# A helical minibinder against a deazaflavin-dependent oxidoreductase

The starting design is a 63-residue minibinder whose three helices lie against a bacterial deazaflavin-dependent oxidoreductase of the nitroreductase family. All structures and binding outcomes here are computed, not measured.

Target sequence: MSETNETGETEGTSGSGAASSGKAPPKAVLKLFTRVHVFLHRLSGGKLFNTLGGDEVCFVQMTGARSGRRLTVPLMYVPHGDALLLVASQGGAPKNPAWYHNLKAHPEIAITHRGNTRRYRARLAAAEEKPELWPVCDAHYAPYADYRKRTTRDIPIFVCEPL

Starting binder: DEEEEKEFKKFKKELFKFFKDNNDDDDDDEYEVERRFKLFKLIKKYIKLLKKIDIHKFKDFLF

A model of the two together, with the target as the first chain:
Amino acid sequence: MSETNETGETEGTSGSGAASSGKAPPKAVLKLFTRVHVFLHRLSGGKLFNTLGGDEVCFVQMTGARSGRRLTVPLMYVPHGDALLLVASQGGAPKNPAWYHNLKAHPEIAITHRGNTRRYRARLAAAEEKPELWPVCDAHYAPYADYRKRTTRDIPIFVCEPL
Amino acid sequence: DEEEEKEFKKFKKELFKFFKDNNDDDDDDEYEVERRFKLFKLIKKYIKLLKKIDIHKFKDFLF
Repeated sequence: MSETNETGETEGTSGSGAASSGKAPPKAVLKLFTRVHVFLHRLSGGKLFNTLGGDEVCFVQMTGARSGRRLTVPLMYVPHGDALLLVASQGGAPKNPAWYHNLKAHPEIAITHRGNTRRYRARLAAAEEKPELWPVCDAHYAPYADYRKRTTRDIPIFVCEPL
Repeated sequence: DEEEEKEFKKFKKELFKFFKDNNDDDDDDEYEVERRFKLFKLIKKYIKLLKKIDIHKFKDFLF
């Protein structure tokens, strides 16, 4: 059958159903990976690198909360009606990712999905909205459910509505 | 894991070479075809890198 059915923890959950528990890559490697991915996606005219391990990603251009500089962050693509949902899970880490603060400070952003760029305004989902939103998020990226189990942090969800 | 770090180090060298070779770009249109070919090679190397790493591990620390 499959030539290297590496029966690791991720294989036991049939694909992307469970989050990995492996050791973190060095931060410098993660930053390089992100920058290269964004750069090559842009140079391909938006035609390449729109998925990562089979999951759809989008590219979110935001403004640094402190610096005011523009940066682009690849995030999971989670459509919900005309809105896009951005989940500040960072794998269930105990603190919100840095980009969470960027969106709070500068909520007008641009999001590119499969080469198509549109402007959005991000708002935090209210607590009463999240029960409806989490199933939508999980349907697009199943590991989000595991990330919630890893932390007591109330993981923020941004609802990004078209401008 | 050691293989992943080795592959990233190798790719980092190719990336620096790509930028170094293109830093002398002076709006010379005669080099556009050569530049596109170099980009194509870099993209192919990146695709090979993506196939060698544990992408689910990376996603856990990015998303």

Binder helices 1 and 2 cover a hydrophobic target surface running from V29 through F33 to F49. Helix 3 sets F58 against target P25, V29, L30 and F33, while its K59 and D60 form salt bridges. The binder's terminal F63 rests on the target strand P74 to M76.

Each round makes replacements in the reference, the best binder so far, beginning with this design.

## The C-terminal end and the central hydrophobic surface

In round 1, L15F and F63W leave predicted binding essentially unchanged. F15 fits more closely against target V36 and F39. W63 reaches target V57 and Y141 and hydrogen-bonds to the P74 backbone, but loses the bond to S89. The larger rings appear tolerated, and neither is kept.

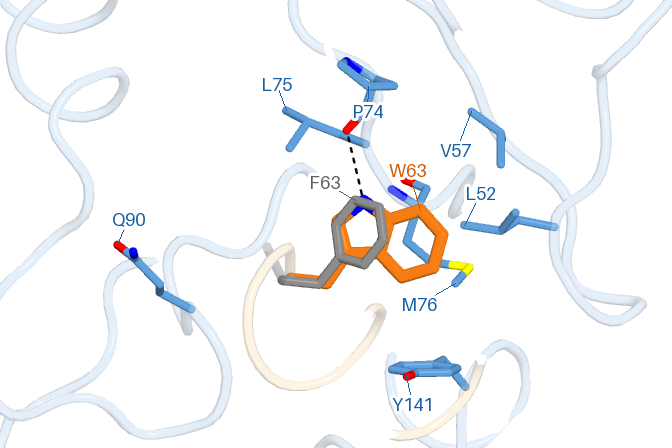
F63W beside target V57, P74, M76 and Y141, with the old side chain gray, the new one orange and target residues blue. In every panel, a dashed line is a polar contact in that particular model; some don't hold up in repeat predictions, and the text doesn't count them.

Round 2 tries F8L and L62I, and predicted binding is again about the same. L8 retains target V29 and F33 and adds L32, suggesting that a ring is dispensable here. I62 leaves target L30 and F33 for P74. The reference stays.

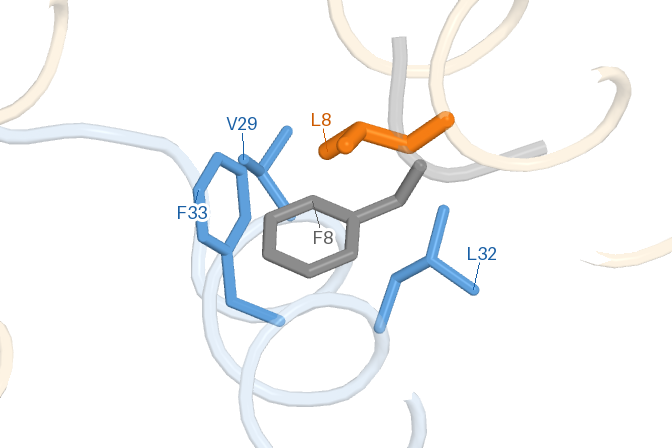
F8L near target V29, L32 and F33, with the old binder overlaid on the new pose.

With F19M and F61N in round 3, the calculation shows no real preference, so neither is adopted. M19 still meets target F39. The smaller N61 keeps target A24 and L30 but releases K23 and P25, perhaps offset by a new hydrogen bond from binder K57 to the target K23 backbone.

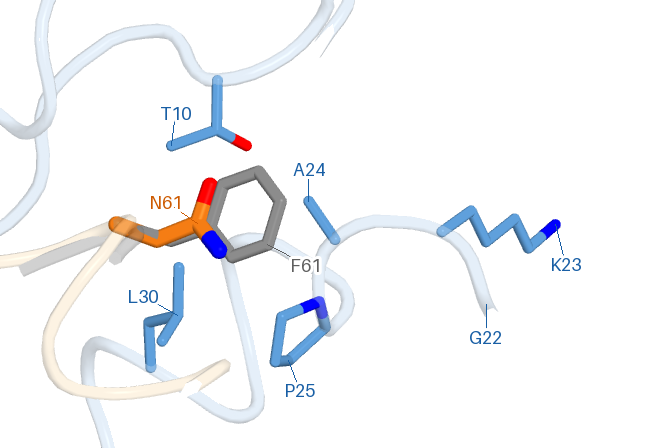
F61N beside target K23, A24, P25 and L30.

Round 4, F8V with Y46M, is strongly disfavored by the calculation and yields no reliable placement. In the reference, F8 covers target V29 and F33, while Y46 lies among target V36, L40 and F49 and hydrogen-bonds to H37. Lost bulk or the missing hydroxyl could be responsible.

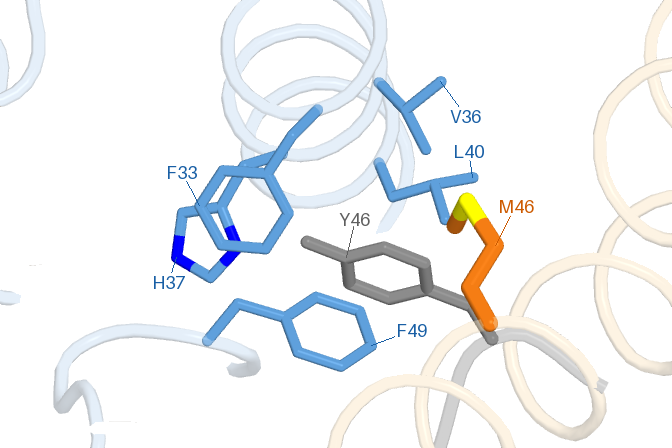
Y46M overlaid on the earlier pose, among target V36, H37, L40 and F49.

F58Y and F63N, in round 5, are predicted to impair binding severely, and the model cannot place the binder with confidence. Both bring polar groups to hydrophobic sites, by target L30 and F33 and by target L52 and M76 respectively, so either may be costly.

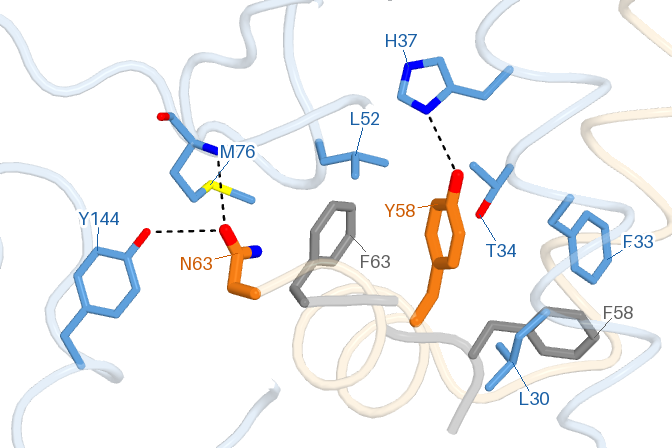
F63N and F58Y with target L30, F33, L52 and M76.

Round 6 combines L39V and F63L, and predicted binding is reduced. V39 still touches target L43. L63 keeps its backbone hydrogen bonds but trades target L52 and P74 for Y141, and the binder shifts. Leucine may fill this site less well than a ring.

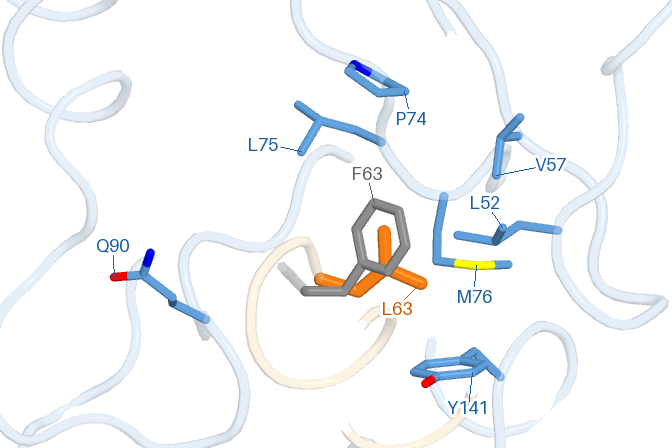
F63L among target L52, P74, M76 and Y141.

In round 7, Y46V and F58Y make the design far less likely to bind, by the model. No dependable pose emerges. Valine cannot reproduce the hydrogen bond to target H37, but F58Y also appears in round 5, so the cause remains ambiguous.

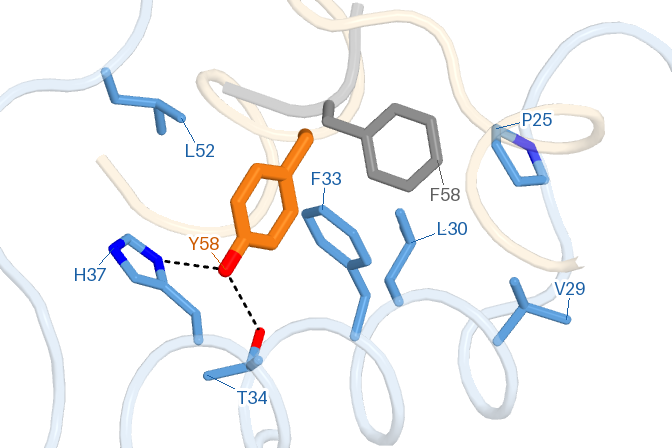
F58Y beside target P25, V29, L30 and F33.

Round 8 brings L39D and F63M, which greatly reduce predicted binding and leave the pose uncertain. Aspartate puts a charge where leucine meets target L43, and methionine removes the ring from the target strand. Either could disrupt hydrophobic packing.

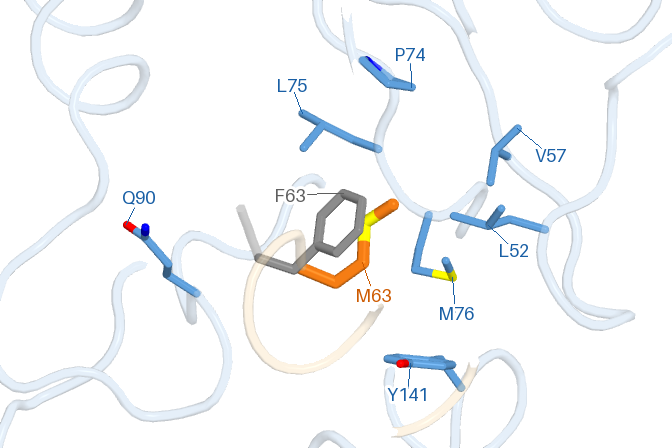
F63M near target L52, P74, L75 and M76.

## Helix 3 and the loop before it

After I55L and F61Y in round 9, predicted binding is about level, and the reference stands. L55 preserves contact with target F33 and L52. Y61 adds hydrogen bonds to the backbone of target G22 and A24, which may only replace bonds to water.

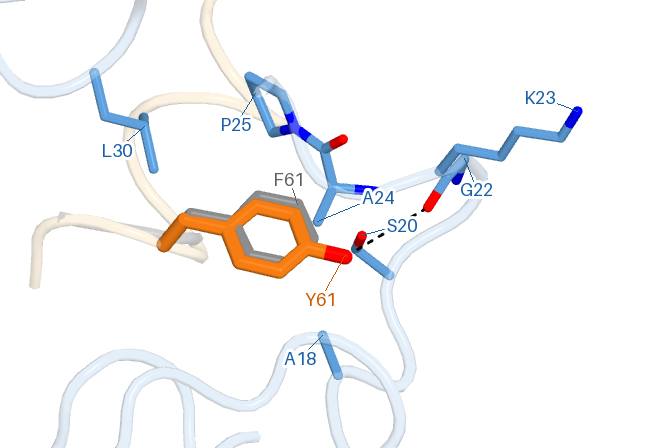
F61Y alongside target G22, K23, A24 and P25.

Round 10, F16D with F58W, is predicted to improve binding. Position 16 has no lasting target contact before or after. W58 meets the same target P25, V29, L30 and F33, and its broader ring plausibly covers them better, though the replacements are not tested separately. Both enter the new reference.

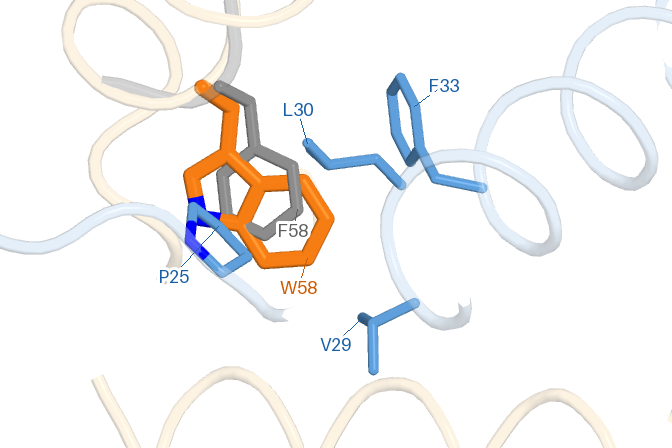
F58W against target P25, V29, L30 and F33.

With L15M and I53S, the round 11 design is expected to be a much weaker binder. M15 keeps target F39 and adds V36, while S53 loses only a glancing contact with target F33. These contacts do not explain so large a drop.

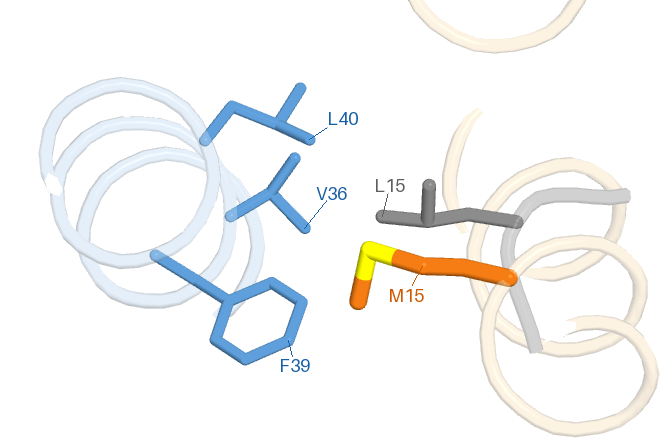
L15M near target V36, F39 and L40.

The calculation strongly disfavors round 12's K59Y and D60L, finding no trustworthy pose. In the reference, K59 pairs with target D55, while D60 pairs with target R150 and hydrogen-bonds to Y147. Neutral replacements cannot form those salt bridges, which suggests that matching charge matters here.

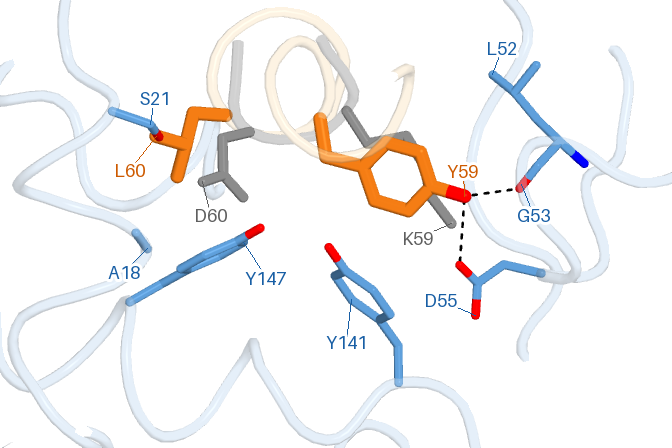
K59Y and D60L with target L52, D55, Y141 and Y147.

## Along the target helix and out to the strand

Round 13 introduces F11T and I43Q, which are predicted to impair binding. Position 11 gives up target V36 and L40, position 43 gives up target L48 and F49, and the binder moves. Polar side chains seem poorly suited to this greasy surface.

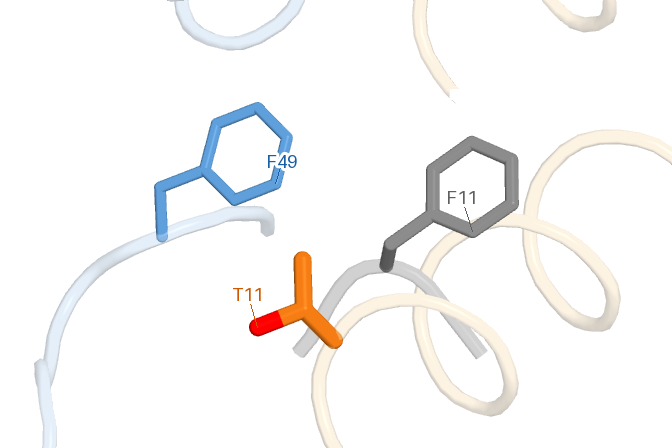
F11T near target F49, with the old binder overlaid on the new pose.

F61Y and F63I make the round 14 design less likely to bind, by the model. Y61 keeps most of its neighbors, but I63 holds only target M76 and loses the backbone-mediated bonds to S89 and Q90. Since round 9 tolerates F61Y, F63I is the likelier cause.

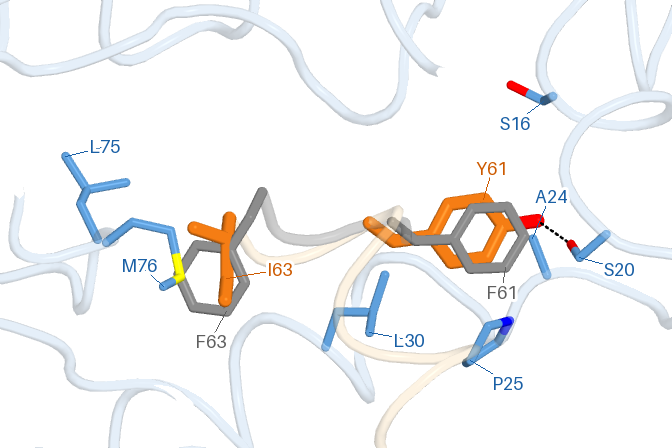
F63I and F61Y with target A24, P25, L30 and M76.

In round 15, K12M and W58I sharply reduce predicted binding. M12 loses target L32, and I58 merely grazes target L30 and L52, leaving the patch that tryptophan covers. This fits a need for a large ring at 58, although K12M may contribute.

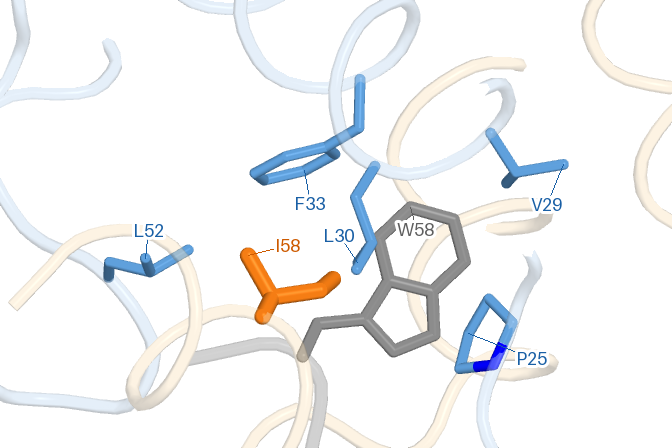
W58I with target P25, V29, L30, F33 and L52.

Round 16 pairs K12F with Y46R and is expected to give a far weaker binder. The pose changes, F12 trades target V36 for V29, and R46 has no stable partner. A charge probably sits badly in the largely nonpolar site around target V36, L40 and F49.

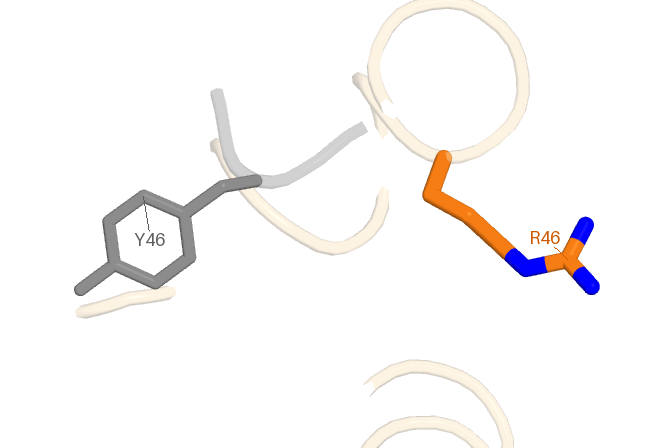
Y46R with the old binder overlaid on the new pose and no target residue close enough to draw.

Round 17, F61N with L62I, is favored by the calculation, and both are carried forward. N61 retains only target L30, while I62 keeps target L30 and F33 and adds T34. Binder Y46 also gains target F33. Each replacement appears earlier in a neutral pair, so the benefit may depend on their combination or on the round 10 changes.

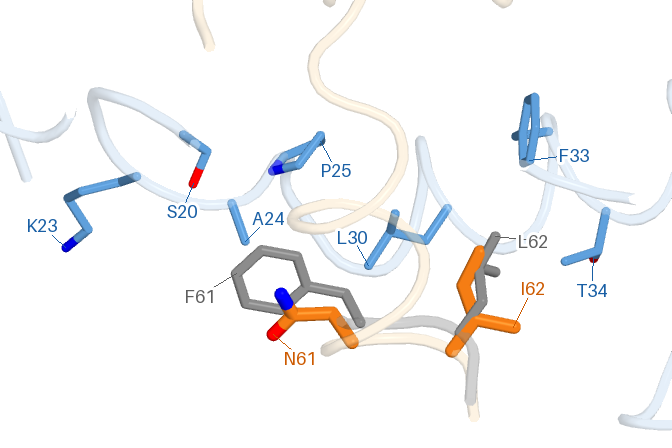
F61N and L62I beside target A24, L30, F33 and T34.

## The whole interface

The best design overall carries F16D, F58W, F61N and L62I. It is expected to be a much stronger binder than the start, and its interface is modelled with confidence.

Final binder: DEEEEKEFKKFKKELDKFFKDNNDDDDDDEYEVERRFKLFKLIKKYIKLLKKIDIHKWKDNIF

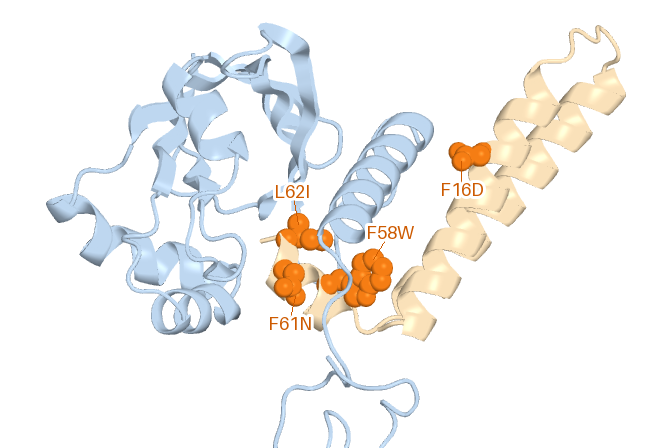
The final complex, with the target pale blue, the binder pale orange and side chains that differ from the start as orange spheres.

The predictions favor broad hydrophobic coverage of target V29 to F49, though paired replacements make each position's role an inference. The main binder anchors appear to be a large ring at 58, preferably tryptophan, a tyrosine at 46 bonding to target H37, and phenylalanine or tryptophan at 63 against the strand. They favor keeping binder positions 8, 11, 39, 43 and 62 nonpolar, and perhaps 53, with K59 and D60 opposite target D55 and R150. Binder position 61 is more permissive. The changes to avoid, by the model, are shrinking the aromatic anchors, adding polarity or charge to the hydrophobic contacts, and removing the salt bridges together.